# Design review: a minibinder against a bacterial mRNA interferase

Target, a bacterial mRNA interferase: MNVGDIYWVNLAPTLGDEIKKTRPVVILNGGHSKHLKLAIVVPVTTWNPNWEGNPFFVCLEPSVSNALQKKSAIDCYQLRSLSHQRFLEKLGQINSAELDAVKKAVALILDIDPEHCT

Starting binder, 78 residues: SRRLELIRALADYAREAQKTKDYEGLVKDFVERYGVSEMALRLAEKGAREWEASGNPEYEARIRFLKALIEYLRRELN

Computed backbone of the complex, before any changes:
């Protein structure tokens, strides 16, 4: 798992018949601890035109490298921690501009001042 | 749409190449199922460039599949 990778994940606690509950997620954390089997992610959802110009919904157009099937958005407000056991398959990755936009959005959501980070 | 179908197919075949490393077989199967088109060529070229630009070695087999397909498609479209 690398920062910017897109994975299919199972957000349901159970049953394979619930594959409709799978969603793409973007990985935001590096491999900082080998002992924690957790990933910090933001989910991908279908694009909503009402989000045009909203920096907390990062637009993703389908491409071979991201493997998305439709115009989508990264929902940066839905930042969460997921067990590695929920991860099914790597789809691809977002590009560097999209990743930078996500990082900026998450920093604002968390009220992080870059000048106080070391 | 035809473009989205090709995007999905190219991505799926590239992932399969990671598993099997059967680049030539996957190229033949892709062409048999999806045909030869300028659109498939341009999409494969874009995907290869983007994965190469990432510098991530995990995509090496995917890139190799796309390059083999690009070579085949260029010959057929020429």
């Amino acid at each position: 798992m690398n920062v910017g990778d897109i994975y299919w994940v199972n957000l349901a606690p159970t049953l394979g018949d619930e594959i409709k509950k799978t969603r793409p997620v973007v990985i935001l954390n590096g491999g900082h601890s080998k002992h924690l089997k957790l990933a910090i992610v933001v989910p991908v959802t279908t694009w909503n035109p009402n989000w045009e110009g909203n920096p907390f919904f990062v637009c993703l157009e389908p491409s071979v490298s991201n493997a998305l099937q439709k115009k989508s958005a990264i929902d940066c407000y839905q930042l969460r921690s997921l067990s590695h056991q929920r991860f099914l398959e790597k789809l691809g990755q977002i590009n560097s501009a999209e990743l930078d936009a996500v990082k900026k959005a998450v920093a604002l959501i968390l009220d992080i001042d870059p000048e106080h980070c070391t | 749409s035809r473009r989205l179908e090709l995007i999905r197919a190219l991505a799926d075949y590239a992932r399969e190449a990671q598993k099997t490393k059967d680049y030539e077989g996957l190229v033949k199967d892709f062409v048999e199922r999806y045909g030869v088109s300028e659109m498939a060529l341009r999409l494969a070229e874009k995907g290869a460039r983007e994965w190469e630009a990432s510098g991530n070695p995990e995509y090496e087999a995917r890139i190799r599949f796309l390059k083999a397909l690009i070579e085949y498609l260029r010959r057929e479209l020429n």

The site combines a target loop (P62, S63, V64, S65, A67 and Q69) with a target strand running from E89 to Q93, near target D5. Binder helix 1 lies along the loop and reaches target E89, helix 3 meets target V64, S65 and Q93, and helix 4 covers the strand.

All structures and binding effects here are computed, and confirming them would take experiments. Each trial is compared with the template, meaning the best design so far. Residues belong to the binder unless marked as the target's.

## Trial 1: L10->R

Judged against the template, L10->R confers diminished predicted binding. L10, in helix 1, rests against target V64, and with arginine the binder has no reliable placement. A long, charged side chain probably suits this nonpolar contact poorly. L10 stays.

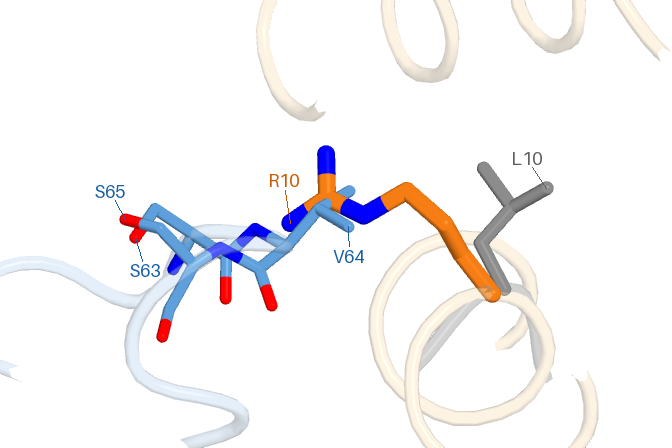
L10->R laid onto the template's pose near target S63, V64 and S65, with the old side chain gray, the new one orange and target residues blue. Throughout, dashed lines are the polar contacts of just the one model drawn; only those that persist from model to model count as bonds in the text.

## Trial 2: E58->F

The binder with E58->F is predicted to outbind the template. In helix 4, E58 forms a salt bridge with target K90 but also sits near the negative charge of target D5. Phenylalanine gives up the bridge and packs against that lysine instead. Elsewhere, the E50 backbone gains a hydrogen bond to target Q93, and W51 gains one to the backbone of target S65. Relief of repulsion and nonpolar contact with the lysine may both contribute. F58 enters the template.

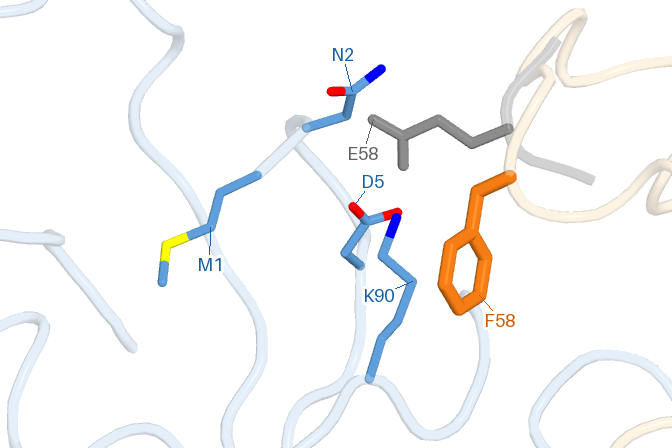
E58->F with target M1, N2, D5 and K90.

## Trial 3: Y59->I

Think of Y59->I as a large downgrade to predicted binding. Y59, in helix 4, lies across target K90, G92 and Q93 and hydrogen-bonds to the backbone of target G92. The variant finds no convincing pose. Isoleucine has neither a flat ring nor a hydroxyl, which suggests that hydrophobicity alone is not enough here. Y59 stays.

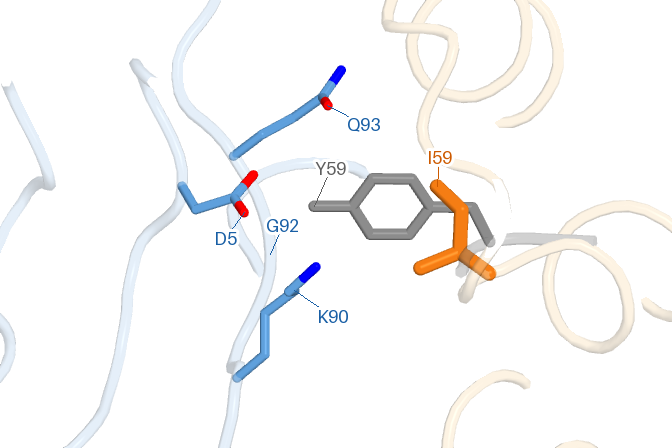
Y59->I laid onto the template's pose beside target D5, K90, G92 and Q93.

## Trial 4: A11->N

Against the template, A11->N makes essentially no change to computed binding. A11, in helix 1, touches target A67. Asparagine keeps that contact, reaches target V64 and hydrogen-bonds to the backbone of target S63. The cost of stripping water from its amide may cancel these gains. The template keeps A11.

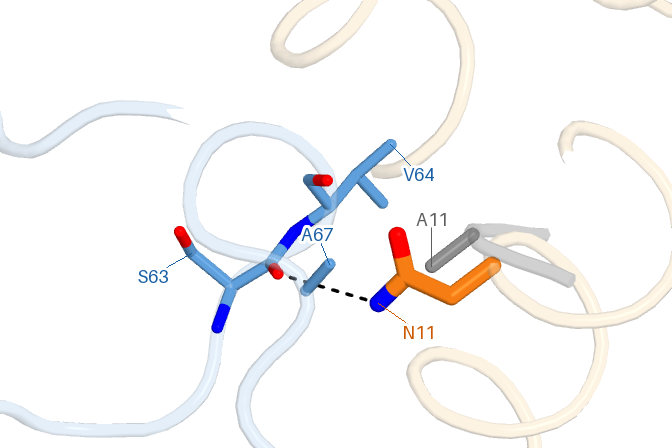
A11->N with target S63, V64 and A67.

## Trial 5: W51->L

The binder with W51->L is expected to outbind the template. W51, in helix 3, contacts target V64, S65 and Q93 and hydrogen-bonds to the serine's backbone. Leucine retains only the packing against target S65, while E50 stops packing there and L66 of helix 4 now meets target V64. The lost contacts do not explain a gain, though a smaller side chain may let helix 4 settle against the loop. L51 joins F58 in the template.

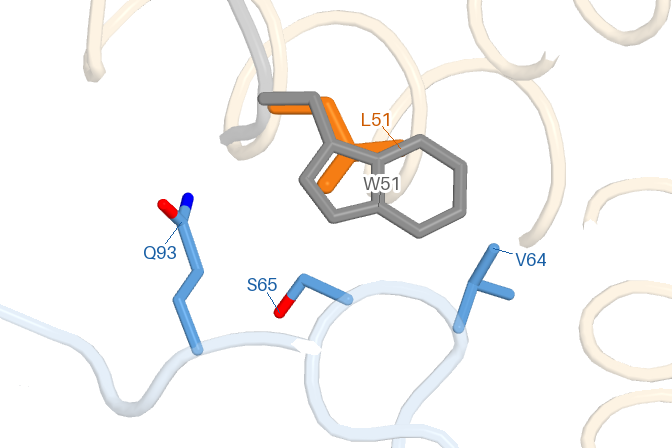
W51->L with target V64, S65 and Q93.

## Trial 6: Y59->E + R62->I

Y59->E + R62->I amounts to a large downgrade in modelled binding. These helix 4 positions hold the target strand by its backbone, Y59 hydrogen-bonding to target G92 and R62 to target L91. With both side chains replaced, the complex cannot be placed with confidence. Losing that grip and the tyrosine's packing is a likely cause, but this trial cannot divide the blame. Neither swap is kept.

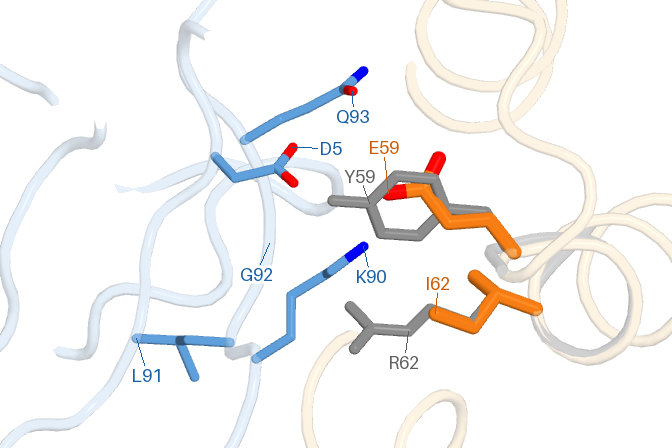
Y59->E + R62->I laid onto the template's pose near target D5 and K90 through Q93.

## Trial 7: A11->G

Relative to the template, A11->G weakens predicted binding. Alanine's contact with target A67 disappears, and glycine only grazes target V64. The methyl group appears to fill useful space, and glycine's flexibility may also loosen helix 1. A11 stays.

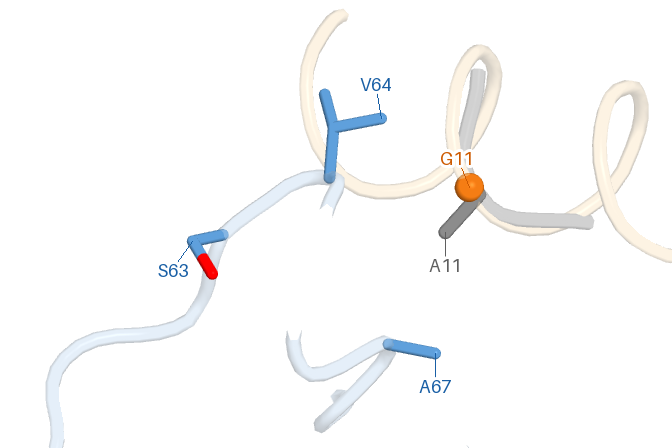
A11->G beside target S63, V64 and A67.

## Trial 8: R62->K

The binder with R62->K is predicted to fall far short of the template. R62 hydrogen-bonds to the backbone of target L91, whereas the lysine variant has no dependable pose. Since the positive charge is preserved, arginine's reach and flat array of hydrogen-bond donors are probably what matter. R62 stays.

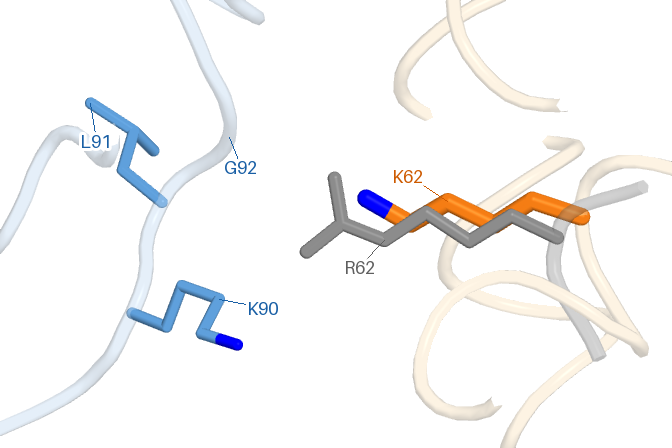
R62->K with target K90, L91 and G92.

## Trial 9: A11->L

Think of A11->L as a steep downgrade to computed binding. Alanine fits against target A67, but leucine leaves the binding arrangement unresolved. Its branched, nonpolar side chain may crowd the loop without offering the backbone hydrogen bond made by the similarly sized asparagine. The swap is dropped.

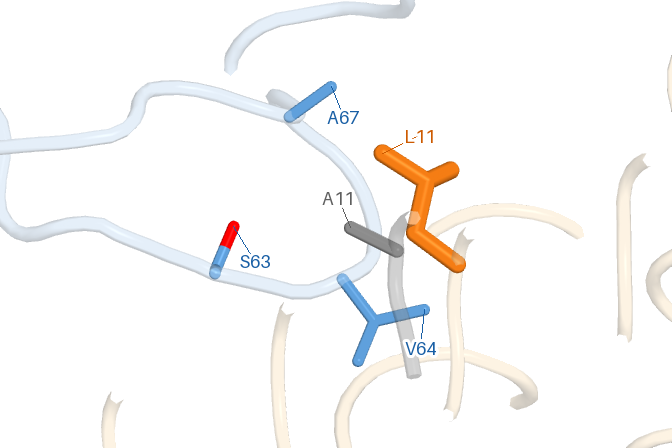
A11->L near target S63, V64 and A67.

## Trial 10: F58->Y + R62->K

Judged against the template, F58->Y + R62->K greatly diminishes predicted binding. In the template, F58 leans on target K90 and R62 bonds to the backbone of target L91; the variant yields no trustworthy pose. R62->K alone already produces a large loss, so little can be learned about tyrosine at 58. The template is unchanged.

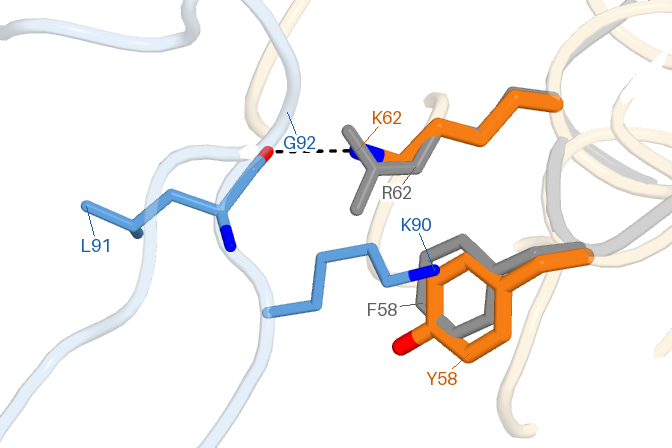
F58->Y + R62->K with target K90, L91 and G92.

## Trial 11: F58->V

The binder with F58->V is expected to underperform the template. Valine still meets target K90, and L51 picks up a contact with target Q93. A short, branched side chain probably covers the lysine less well than a ring does, and valine is also less suited to a helix. F58 stays.

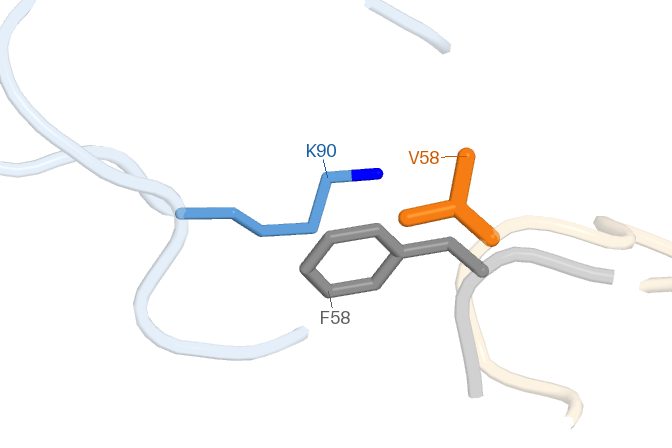
F58->V beside target K90.

## Trial 12: E50->H + F58->R

E50->H + F58->R is a large predicted downgrade. In helix 3, E50 hydrogen-bonds to target S65 and, through its backbone, to target Q93, while F58 covers target K90. No reliable complex emerges after the swaps. Arginine may repel the lysine and histidine may disrupt the serine bond, but their effects are not separated. Both are dropped.

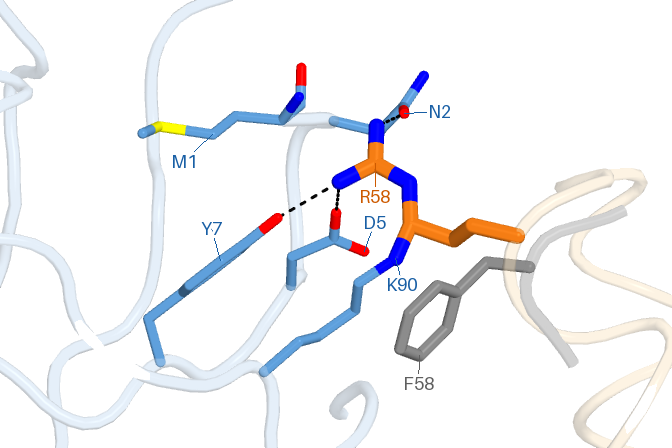
F58->R with target M1, N2, D5, Y7 and K90.

## Trial 13: D12->S + N56->D

Against the template, D12->S + N56->D confers greatly improved predicted binding. Position 12, in helix 1, only brushes target Q69 before and after. N56, in the loop before helix 4, makes glancing contact with target N2, D5 and K90. Aspartate there forms a salt bridge with target K90, though it also lies near the like charge of target D5.

The lysine now has both a charged partner in D56 and a ring to lie against in F58. That is the most visible explanation, but neither swap is tested alone. Both enter the template.

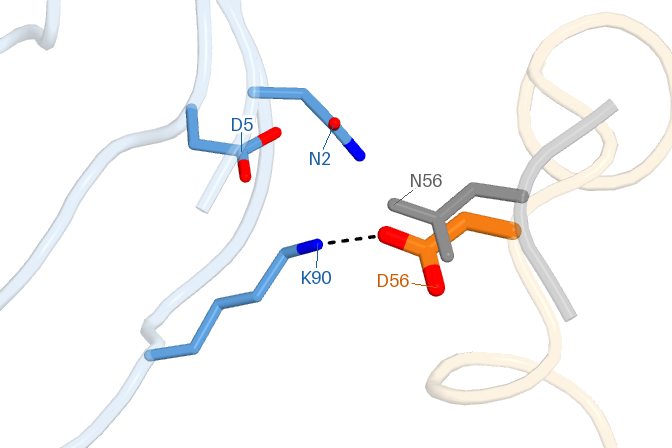
N56->D with target N2, D5 and K90.

## Trial 14: R15->I + K21->H

The binder with R15->I + K21->H roughly matches the template in predicted binding. R15, in helix 1, forms a salt bridge with target E89 and rests on target L91, while isoleucine merely skims target A67 and L91. Loop position 21 has no lasting target contact with either side chain. The bridge therefore seems dispensable, at least in this pairing. Neither swap is carried forward.

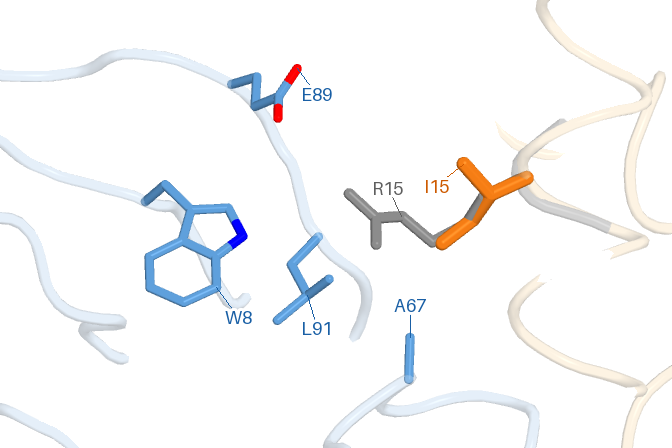
R15->I with target W8, A67, E89 and L91.

## Trial 15: L10->I + R15->L

Think of L10->I + R15->L as a downgrade to modelled binding. I10 maintains the contact with target V64, while L15 loses the bridge to target E89 and only grazes target A67 and L91. A similar loss is tolerated in trial 14, so isoleucine's shape at 10 may be responsible, though leucine at 15 cannot be excluded. The template stands.

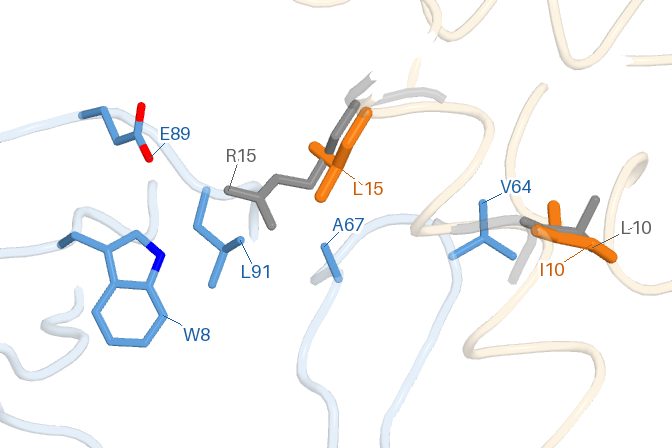
L10->I + R15->L with target W8, V64, A67, E89 and L91.

## Trial 16: R8->T + L66->M

Compared with the template, R8->T + L66->M leaves predicted binding about the same. In helix 1, R8 packs against target Q69 and hydrogen-bonds to its backbone. Threonine loses the bond but touches target P62 as well as Q69. Methionine at 66 preserves the contact with target V64.

Around them, S12 gains a hydrogen bond to target Q69, E50 shifts its bond to the backbone of target S65, and L51 reaches target V64. Meanwhile I7 leaves target P62 and L10 leaves target V64. The gains and losses appear to balance, and neither swap is adopted.

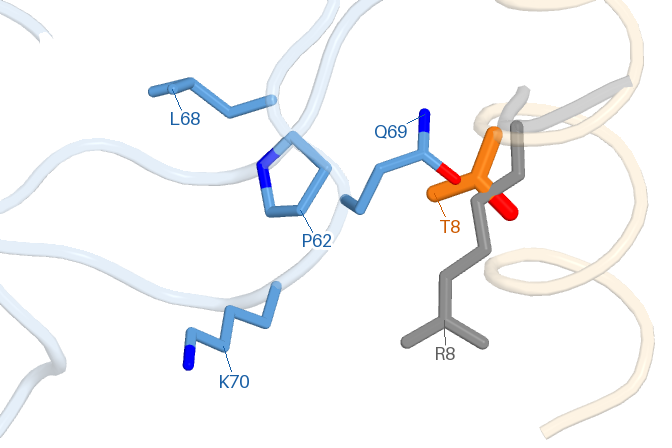
R8->T with target P62, L68, Q69 and K70.

## Trial 17: A11->R

The binder with A11->R is predicted to underperform the template by a wide margin. Arginine keeps alanine's contact with target A67, bonds to that residue's backbone and reaches target Q69. However, R8 stops packing against target Q69, and R15 against target L91. The bulky side chain seems to make its contacts at its neighbors' expense. A11 stays.

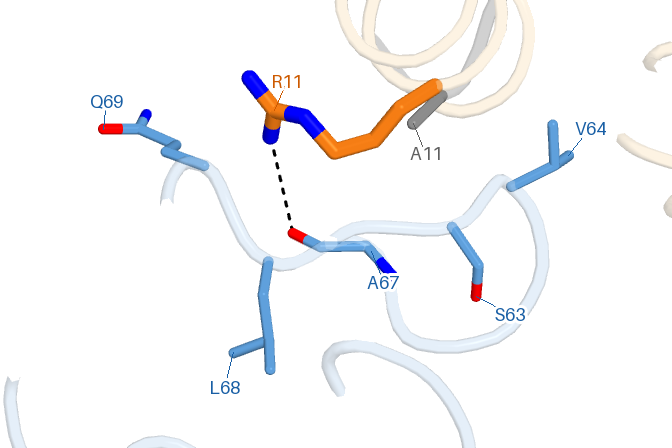
A11->R with target S63, V64, A67, L68 and Q69.

## Trial 18: R62->L

R62->L is a severe downgrade to computed binding. A leucine side chain cannot replace arginine's hydrogen bond to the backbone of target L91, and the variant has no well-defined pose. Together with the lysine result, this suggests that neither charge nor nonpolar bulk substitutes for the guanidinium group. R62 stays.

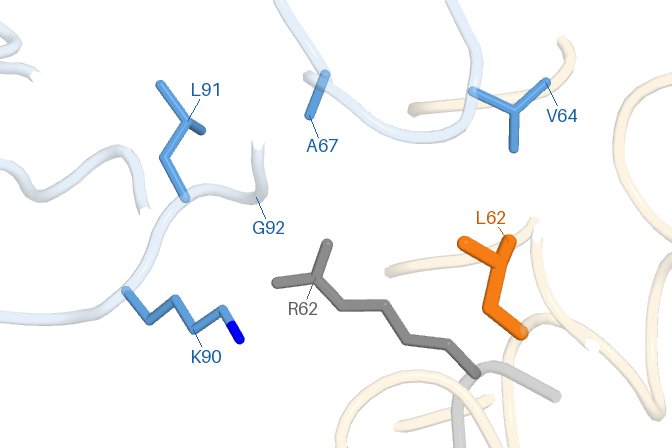
R62->L with target V64, A67, K90, L91 and G92.

## Trial 19: E50->R

Judged against the template, E50->R sharply diminishes predicted binding. E50 hydrogen-bonds to target S65, which arginine hardly contacts. Packing changes along the loop: L4, I7 and L10 lose target P62, S63 and V64 respectively, while R8, R15 and L51 gain target P62, A67 and V64. Replacing a hydrogen-bond acceptor with a longer, positive donor may shift the binder into a poorer fit. E50 stays.

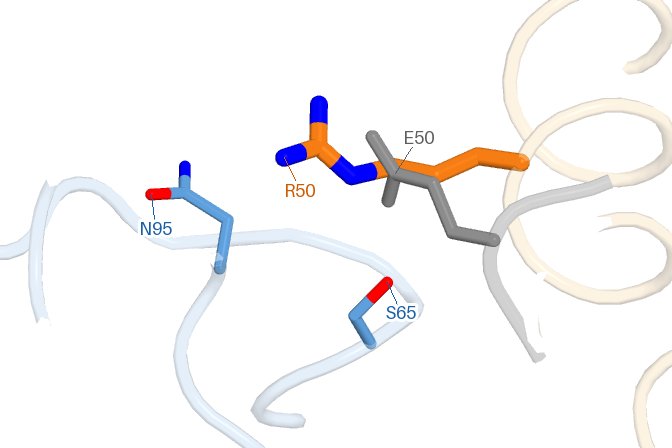
E50->R with target S65 and N95.

## The resulting design

The best design carries D12->S + W51->L + N56->D + E58->F. It is predicted to bind far better than the starting binder, and its interface is modelled with confidence.

Final sequence: SRRLELIRALASYAREAQKTKDYEGLVKDFVERYGVSEMALRLAEKGARELEASGDPFYEARIRFLKALIEYLRRELN

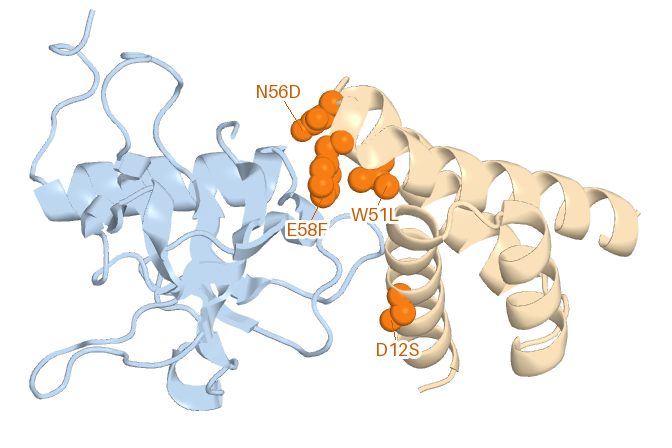
The final complex, with the target pale blue, the binder pale orange and side chains that differ from the start as orange spheres.

## What this target wants

Along the target strand, the predictions favor Y59 and R62, which hydrogen-bond to the backbone of target G92 and L91. Every variant that replaces either fares far worse, even with lysine at 62. Around target K90, they favor phenylalanine at 58 over glutamate or valine, along with aspartate at 56, whose benefit is seen only together with S12.

Along the target loop, they favor nonpolar packing from L4, I7, L10 and L66, leucine over tryptophan at 51, and E50 as a hydrogen-bond partner for target S65. Position 11 suits alanine and tolerates asparagine. Positions 8, 15 and 66 show some latitude, though only in paired swaps.

The predictions argue against glycine, leucine or arginine at 11, and against arginine at 10 or 50. Added contacts at a single position are a poor guide here, so each swap is best judged by how the surrounding interface fits as well.